# Mutating an antibody Fv against a DUF1499 domain-containing protein

The target is a DUF1499 domain-containing protein from Alphaproteobacteria.

Target sequence: MPTASGIVDEPGGARGFLPMADAGAGLDRLAALVEATPRATRLAGSVDEGRITWVVRSAVWGFPDYVTAEAGPEGLAVWSRLRYGRSDLGMNRARLEAWFARL

Starting antibody Fv, heavy chain (H:) and light chain (L:): VH: QVQLQQPGAELVRPGASVKLSCKASGYTSTNSNMNWFKQRPDQGLEWIGRIVYNSGRVHYNQKFKDKAILTVDRSSSTAYMQLSSLTSEDSAVYYCTRKDVKKGSPGGLEYWGQGTSVTVSS VL: DVVMTQTPLSLPVSLGDQASISCRSSQTIKKFLGESLLHWYLQKPGQSPKLLIYKASNRFSGVPDRFSGSGSGTDFTLKISRVEAEDLGVYFCSQSSRLPITFGGGTKLEIK

Co-folded model of the target and the binder:
């Protein structure tokens, strides 16, 4: 589980939590950021449902990363991870850091 | 630890407007929102809406979007709800609640004002 | 809107009795981080509601362990293992998973 507004590494991914009084607005803004990312596609969910999952594919081989975000009364939780393998060389953490900085 | 001060009563005439206040004291955070509720005898609690302190963004219950206007004054730590075009249907107790967001916060509404009794009379 | 239905509407008890209150929702209560966004409040006469149980089963700070909450999906229960005089009042369940936030109609816990 992520701490406070921290980001926590895990094998093949990262989890982040951003305490937010308006996590629905945060989820909407995050969706705009993710969907502006090349090769990102929404798989499921909506802001109204409070949960969205995207796939983000690599340029060359199309390897998928999954991004799931969930808005709740305590804030916005985001999990970014590879579908395959266990090492992302810090890319999922960096991705979350970049998005959280813009929220 | 957070205390929410509301005036105890307001007496208003039909057709008028009233602006209800909810002042926070004690430890507070700007990462917070304020909710407003209406309670009439025998009718339970109705959510009117929520305002986010930092942005001023408001989410209204559709039922109240033409009745209530929520605002905040961050400099005084006070939230306001203006009710317009008052009728006897608006006679009720109105509560404010405050949600200060941090890790480990409960999912429910932990801080409640004592309520303002609004009476609309001819 | 998510309609919250509580039973019973009135629950007369003797002190020391076990009490059980049911709350059913018209739609599945959504979870956040694995916990249902369903909460319980107690309102004593002349007072504002006070949070008792949040996210179905978590006791709020200062709430005695004779209070317990359980349930998921559309069916939730609040139990009081041994009712004390300070427990009397009206109990409300509330869902916060979908706007508007909605409350059950209340259950009045009162002395026989």
């Amino acid at each position: 589980m992520p701490t406070a507004s921290g980001i926590v590494d895990e094998p093949g991914g990262a989890r982040g939590f951003l305490p937010m009084a308006d996590a629905g607005a945060g989820l909407d803004r995050l969706a705009a950021l993710v969907e502006a990312t090349p090769r990102a596609t929404r798989l499921a969910g909506s802001v109204d449902e409070g949960r969205i999952t995207w796939v983000v594919r690599s340029a060359v081989w199309g390897f998928p990363d999954y991004v799931t975000a969930e808005a709740g009364p305590e804030g916005l939780a985001v999990w970014s991870r590879l579908r395959y393998g266990r090492s992302d060389l810090g890319m999922n953490r960096a991705r979350l850091e970049a998005w959280f900085a813009r929220l | 630890q957070v205390q929410l001060q509301q005036p105890g009563a307001e007496l208003v005439r039909p057709g008028a407007s009233v602006k209800l206040s909810c002042k926070a004291s004690g430890y507070t955070s700007t990462n917070s929102n304020m909710n407003w509720f209406k309670q009439r005898p025998d009718q339970g609690l109705e959510w009117i809406g929520r305002i986010v302190y930092n942005s001023g963004r408001v989410h209204y219950n559709q039922k109240f979007k033409d009745k209530a206007i929520l605002t905040v004054d961050r400099s005084s730590s006070t939230a306001y709800m203006q009710l317009s075009s008052l009728t006897s249907e608006d006679s009720a107790v109105y509560y404010c609640t405050r949600k200060d967001v941090k890790k480990g916060s409960p999912g429910g509404l932990e801080y409640w004002g004592q309520g303002t009794s609004v009476t609309v009379s001819s | 809107d998510v309609v919250m239905t509580q039973t019973p509407l009135s629950l007369p008890v003797s002190l020391g009795d076990q009490a059980s209150i049911s709350c059913r929702s018209s739609q599945t209560i959504k979870k956040f981080l694995g916990e249902s966004l369903l909460h319980w409040y107690l309102q004593k006469p002349g007072q504002s509601p006070k949070l008792l149980i949040y996210k179905a089963s978590n006791r709020f700070s200062g709430v005695p362990d004779r209070f317990s909450g359980s349930g998921s999906g559309t069916d939730f229960t609040l139990k009081i293992s041994r009712v004390e005089a300070e427990d009397l009042g009206v109990y409300f369940c509330s869902q916060s998973s979908r706007l508007p936030i909605t409350f059950g109609g209340g259950t009045k816990l009162e002395i026989k």

Every structure and every outcome described here was computed; none was measured in a laboratory.

1. What happens when the short serine in the third light-chain loop becomes asparagine, L:S96N? The mutated design ranks better than the starting one, so it becomes the working design. Residues here are counted straight along each chain. S96 has no lasting contact with the target, while N96 lightly meets target P73. Asparagine is larger than serine, and the extra reach may help, though so slight a contact doesn't fully explain the gain.

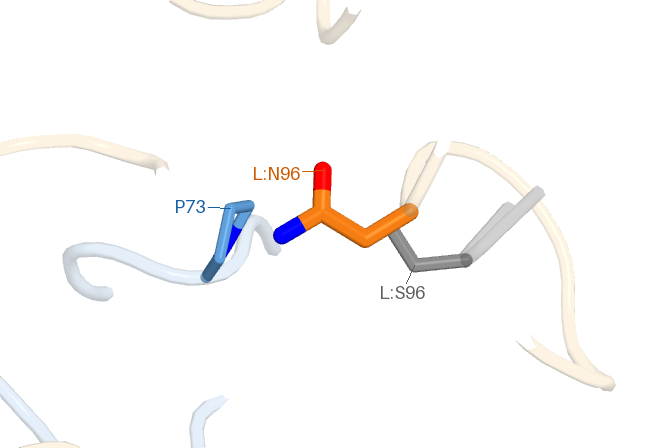
L:S96N near target P73, with the old side chain in gray, the new one in orange and the target in blue. These views use one predicted model apiece and draw its polar contacts as dashes; the discussion ignores those that don't recur across predictions.

2. How does the second heavy-chain loop respond to two mutations together, H:V52H and H:R57K? The modelled interface deteriorates badly, and the working design stays as it was. Before, V52 rests against target D22 and R57 forms a salt bridge with the same residue. Afterwards the model finds no placement it can trust, so there are no new contacts to read. Lysine keeps arginine's positive charge, so the swap of a small greasy valine for a polar histidine may matter more, but the pair doesn't separate them.

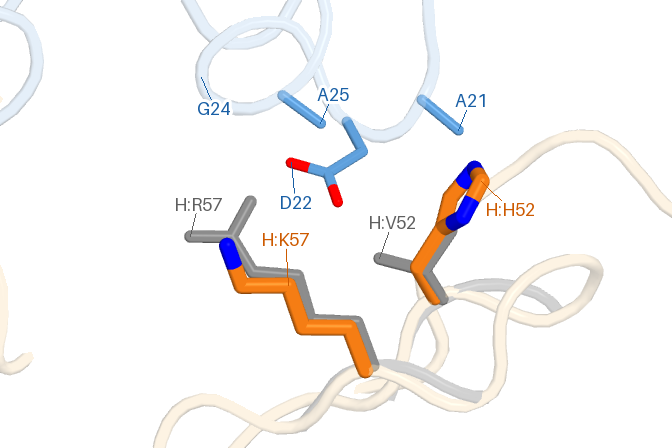
H:V52H and H:R57K, laid onto the earlier pose, near target A21, D22, G24 and A25.

3. Can the first light-chain loop trade its phenylalanine for serine, L:F32S, while L:N96S restores the original residue in the third? This design is a far poorer predicted binder and isn't carried forward. F32 lies against target F17, E70, A71, G72, E74 and A77, and N96 adds its light touch on P73. With both changed, the predicted complex loses its definition. Serine is too small and polar to replace a broad aromatic ring, which is a likely reason, although N96 changes too.

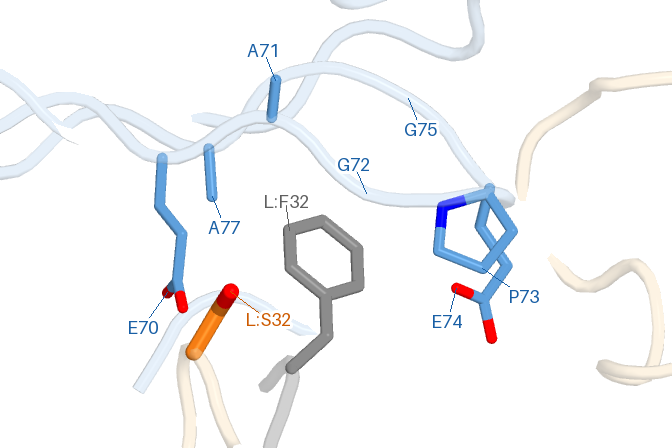
L:F32S, laid onto the earlier pose, near target E70, A71, G72, P73, E74, G75 and A77.

4. Does a negative charge make a difference two positions along the same loop, with L:G34D? The ranking hardly moves, and the working design is kept. G34 only brushes target M1, and D34 makes no lasting contact at all. With so little at stake before or after, the new side chain probably sits where the target scarcely notices it.

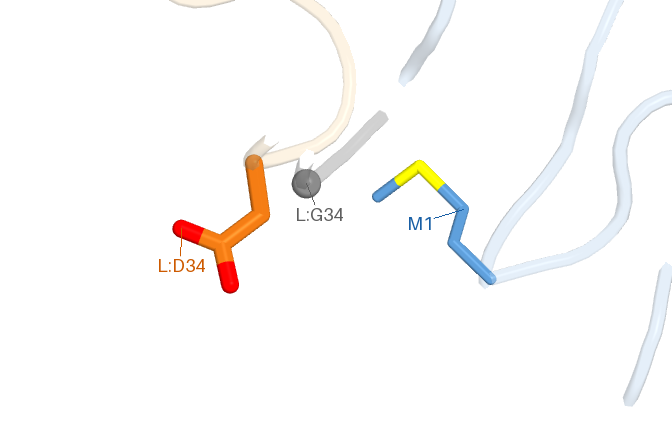
L:G34D near target M1.

5. What if the phenylalanine at L:32 becomes a long, charged lysine, L:F32K, with nothing else altered? The design ranks far worse and is dropped. The wide contact of F32 with target F17, E70, A71, G72, E74 and A77 has no reliable replacement, because the model can't settle on a pose. Lysine has length, and its charge might seem to suit E70 and E74, but it lacks the aromatic surface. Here the mutation stands alone, so the loss belongs to this position.

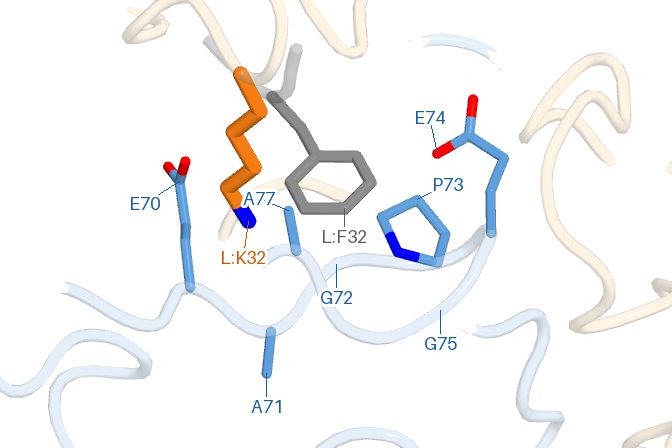
L:F32K, laid onto the earlier pose, near target E70, A71, G72, P73, E74, G75 and A77.

6. How do two mutations from different chains combine, H:K99H in the third heavy-chain loop and L:L37Y in the first light-chain loop? The modelled interface improves, and both enter the working design. K99 grazes target P73; H99 grazes P73 and E74. L37 sits against P73, whereas Y37 covers P73 and E74 and hydrogen-bonds to E74. Tyrosine offers both a ring for proline and a polar group for the acid, a plausible advantage, but the gain can't be divided between the two mutations.

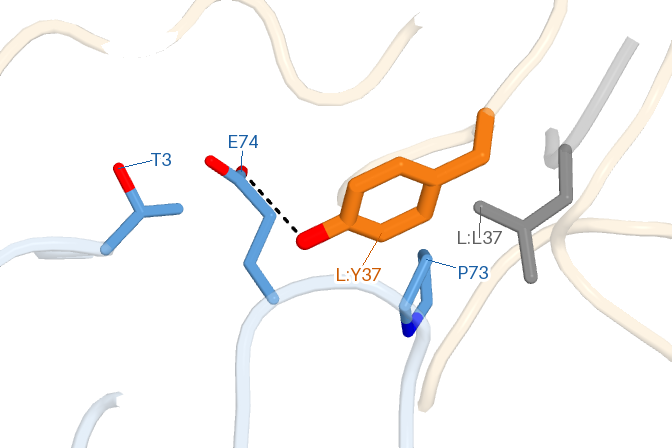
L:L37Y near target T3, P73 and E74.

7. What follows from stiffening the third heavy-chain loop with H:K102P while L:K31N removes a charge from the first light-chain loop? The design ranks worse, and neither mutation is kept. K102 has no lasting contact, and P102 gains one with target P19. K31 starts with a salt bridge to E70 and a hydrogen bond to the backbone of A71; N31 has only a faint touch on E70. Losing the positive charge beside an acid may be the cost, though the two changes aren't separated here.

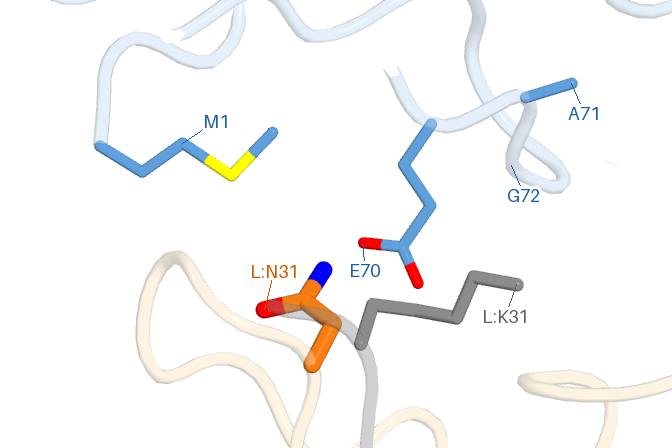
L:K31N near target M1, E70, A71 and G72.

8. Does it help to neutralise the glutamate in the first light-chain loop, L:E35Q? The predicted ranking stays about level, so the working design is unchanged. E35 lies close to target E74, where two negative charges should repel. Q35 removes that clash and rests on M1 instead. The chemistry looks favorable, but the contacts don't show why it brings no visible gain.

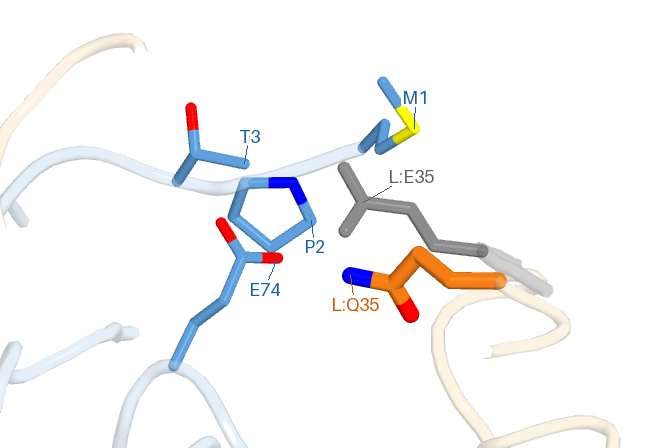
L:E35Q near target M1, P2, T3 and E74.

9. How much does the tyrosine hydroxyl matter at L:37, as tested by L:Y37F? Without it the design is a poorer predicted binder, and Y37 stays. Both rings lie against target P73 and E74, but only tyrosine hydrogen-bonds to E74. Since the mutation removes little besides that hydroxyl, the lost polar contact is the likeliest reason.

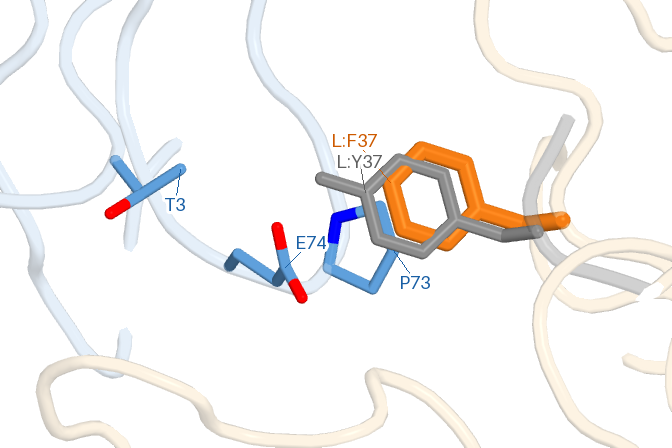
L:Y37F near target T3, P73 and E74.

10. What do H:K102P and L:E35Q do as a pair? The modelled interface neither improves nor deteriorates noticeably, and the working design stands. P102 again rests on target P19, where K102 had no lasting contact. Q35 leaves the like-charged neighborhood of E74 and lies against T3, while H:R57 also reaches A25. These added contacts apparently bring no overall benefit, a reminder that more touching isn't automatically better.

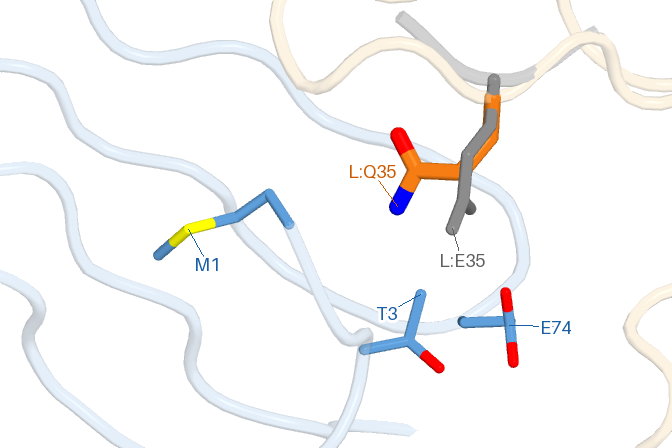
L:E35Q, from the paired design, near target M1, T3 and E74.

11. Is there room for one more carbon in the second heavy-chain loop, H:V52I? The design ranks about the same, and V52 is retained. Valine meets target D22; isoleucine meets D22 and A21. Meanwhile H:N33 loses its hydrogen bond to the backbone of A21. The extra greasy contact may offset that loss, and the position seems to accept either of these similar side chains.

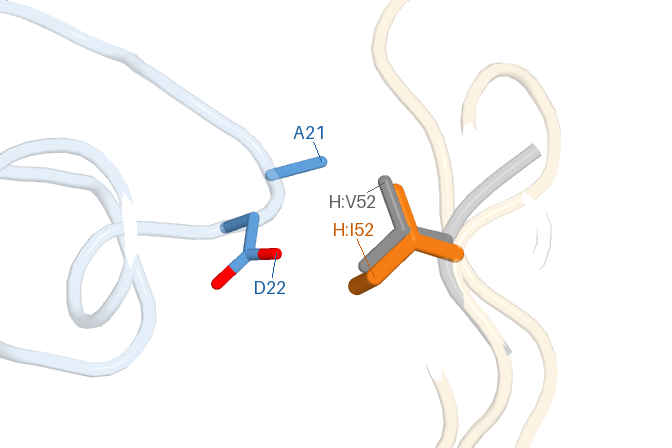
H:V52I near target A21 and D22.

12. Would an aromatic ring suit the edge of the third heavy-chain loop, H:K103Y? The prediction is almost unmoved, and the mutation isn't carried forward. K103 just reaches target A4, and Y103 lies against it more fully. Elsewhere, the L:K31 salt bridge to E70 and the L:Y37 hydrogen bond to E74 disappear. A bigger ring at the edge may be balanced by those losses.

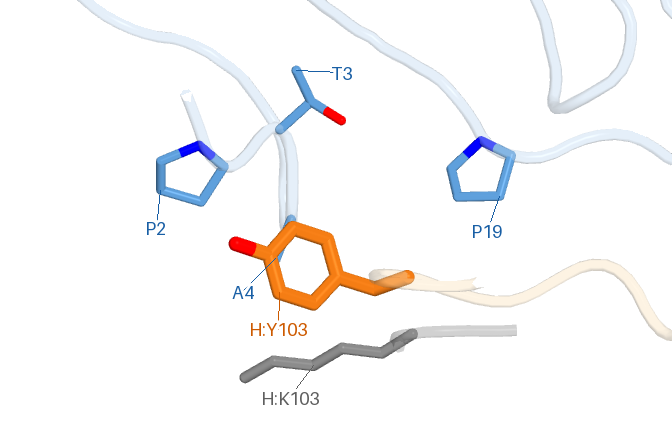
H:K103Y near target P2, T3, A4 and P19.

13. Does H:99 need a side chain at all, as H:H99G asks? The design ranks worse without one, so H99 remains. Histidine's light contacts with target P73 and E74 vanish, and H:V101 lets go of P19. The backbones of H:G104 and H:S105 gain hydrogen bonds to E74, yet these don't compensate. Glycine removes the ring and also loosens the loop, either of which could be harmful.

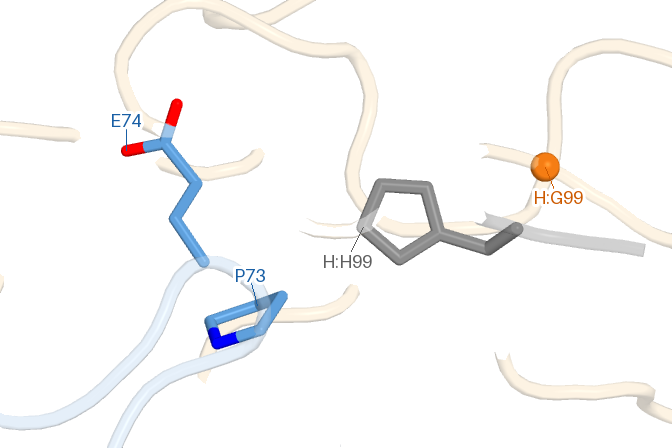
H:H99G near target P73 and E74.

14. What becomes of the heavy chain when H:S32M and H:N33L alter its first loop and H:G107R its third? This is a far poorer predicted binder, and all three mutations are left behind. S32 and G107 had only light contacts, which M32 and R107 lose. N33 gives up a hydrogen bond to the backbone of target A21, and L33 leans on E74 instead. The whole pose shifts. Putting greasy leucine where a polar side chain served is a plausible problem, but three changes share the result.

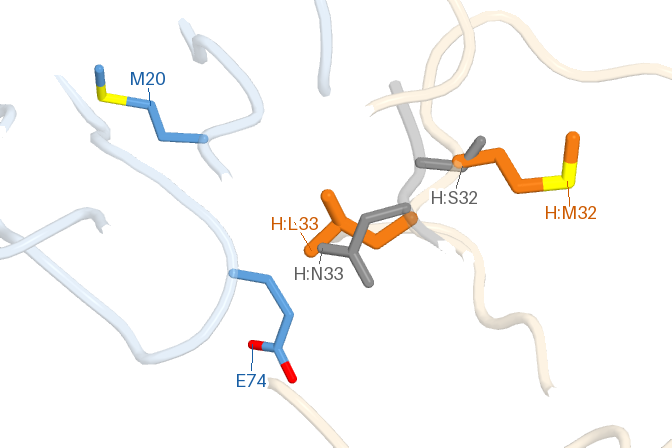
H:N33L and H:S32M, with the old binder laid onto the new pose, near target M20 and E74.

15. How do H:N33E, H:H99G and L:N96S fare together? The modelled interface deteriorates severely, and the working design keeps all three original residues. N33 had hydrogen-bonded to the backbone of target A21, H99 had touched P73 and E74, and N96 had rested on P73; none has a dependable replacement in the new model. H99G was already unfavorable alone, but this drop is larger. The new charge at H:33 may add to it, though it isn't tested separately.

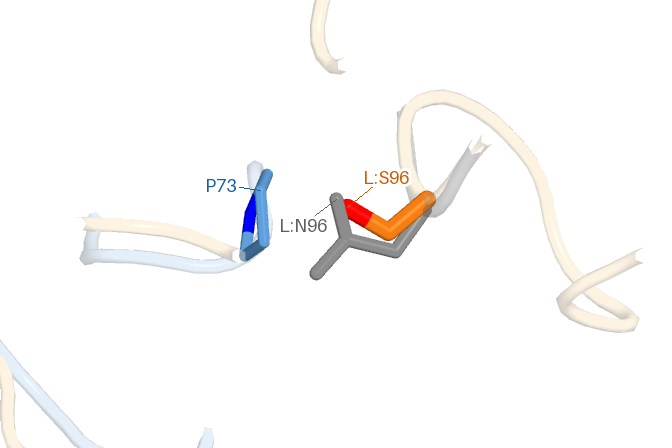
L:N96S, laid onto the earlier pose, near target P73.

16. Can larger greasy side chains serve the heavy chain better, with H:N31M in the first loop and H:V101W in the third? The design ranks far worse, and both are rejected. N31 lies on target M20 and hydrogen-bonds to the backbone of A21; M31 keeps only faint contacts. W101 gains P73 and E74 but loses P19, and H:R57 no longer rests against D22. Methionine can't replace asparagine's polar contact, and tryptophan may be too bulky, but the blame can't be divided.

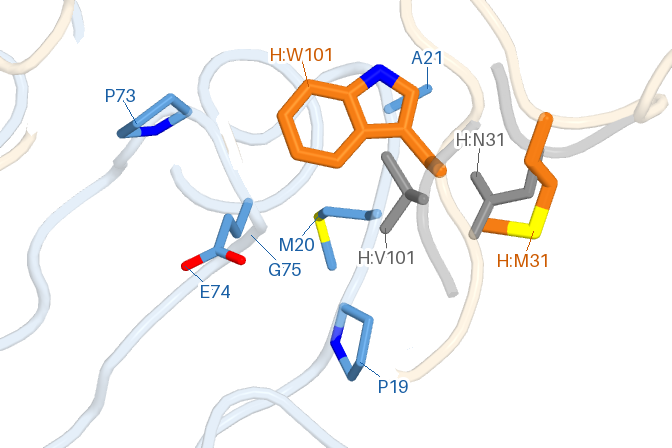
H:V101W and H:N31M near target P19, M20, A21, P73, E74 and G75.

17. What do three changes of charge do together: H:N31D, L:E35Q and, in the second light-chain loop, L:K55H? The design is a better predicted binder, and all three join the working design. D31 keeps the hydrogen bond to the backbone of target A21. Q35 leaves its like-charged neighbor E74 and covers M1 and F17. H55 exchanges K55's salt bridge with E74 for a hydrogen bond and closer packing. L:L33 also gains contacts, while L:K31 loses its salt bridge to E70. L:E35Q made little difference alone, so the gain probably depends on the others or on the combination.

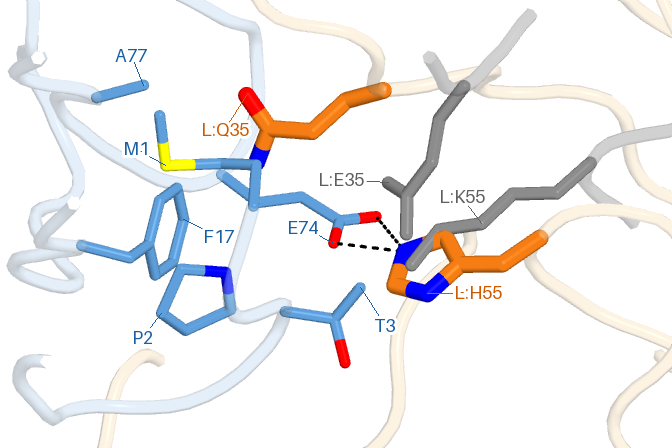
L:E35Q and L:K55H near target M1, P2, T3, F17, E74 and A77.

18. Do H:V52I and H:K102P add anything to this updated design? The ranking is essentially unchanged, and neither is adopted. I52 meets target D22 just as V52 did, and P102 only skims P19, where K102 had no lasting contact. H:D31 now also rests on A21, and L:F32 on W79. Valine and isoleucine are similar in size and greasiness, which fits the small effect.

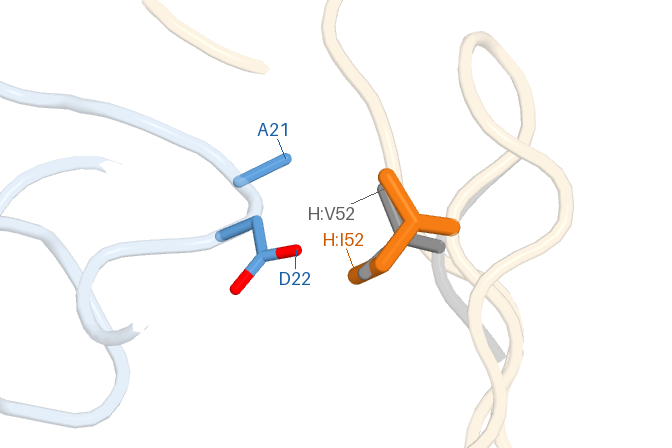
H:V52I near target A21 and D22.

The best design is therefore the one carrying H:N31D, H:K99H, L:E35Q, L:L37Y, L:K55H and L:S96N. It ranks far better than the starting design in these predictions.

Final design, heavy chain (H:) and light chain (L:): VH: QVQLQQPGAELVRPGASVKLSCKASGYTSTDSNMNWFKQRPDQGLEWIGRIVYNSGRVHYNQKFKDKAILTVDRSSSTAYMQLSSLTSEDSAVYYCTRHDVKKGSPGGLEYWGQGTSVTVSS VL: DVVMTQTPLSLPVSLGDQASISCRSSQTIKKFLGQSYLHWYLQKPGQSPKLLIYHASNRFSGVPDRFSGSGSGTDFTLKISRVEAEDLGVYFCSQNSRLPITFGGGTKLEIK

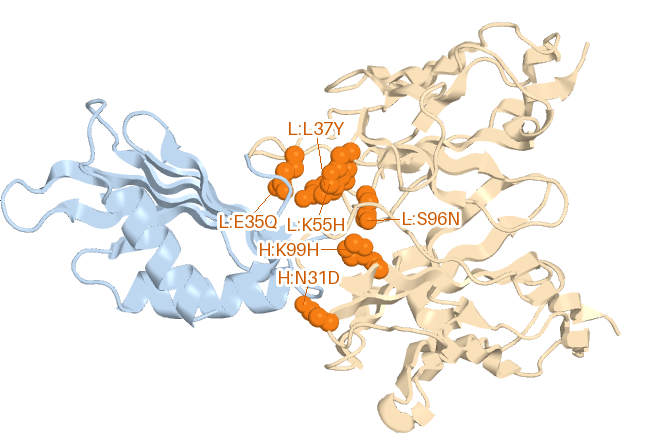
The whole final complex, with the target in pale blue, the binder in pale orange and the side chains that differ from the start as orange spheres.

What does this target want from a binder? The predictions favor a light chain that covers the strand around target E70 and the loop at P73 and E74. An aromatic side chain at L:32 looks essential in the tests made, since lysine alone was very costly; those tests predate the final design, where L:L33 shares much of the greasy contact. At L:37, keep tyrosine: its ring covers P73, and removing its hydroxyl hurts. Asparagine at L:96 is favored over serine, and histidine at L:55 belongs to a successful combination. L:35 tolerates glutamate or glutamine.

On the heavy chain, the predictions favor small polar side chains at H:31 and H:33, close to the backbone of A21, and a small greasy one at H:52, beside D22. Keep H:R57 for its salt bridge with D22, H:V101 against P19, M20 and A21, and a histidine at H:99. Be wary of greasy replacements at H:31 and H:33, and of bulk at H:101, although those failures came in combinations. Above all, don't count contacts alone: several mutations added them without improving the predicted binding.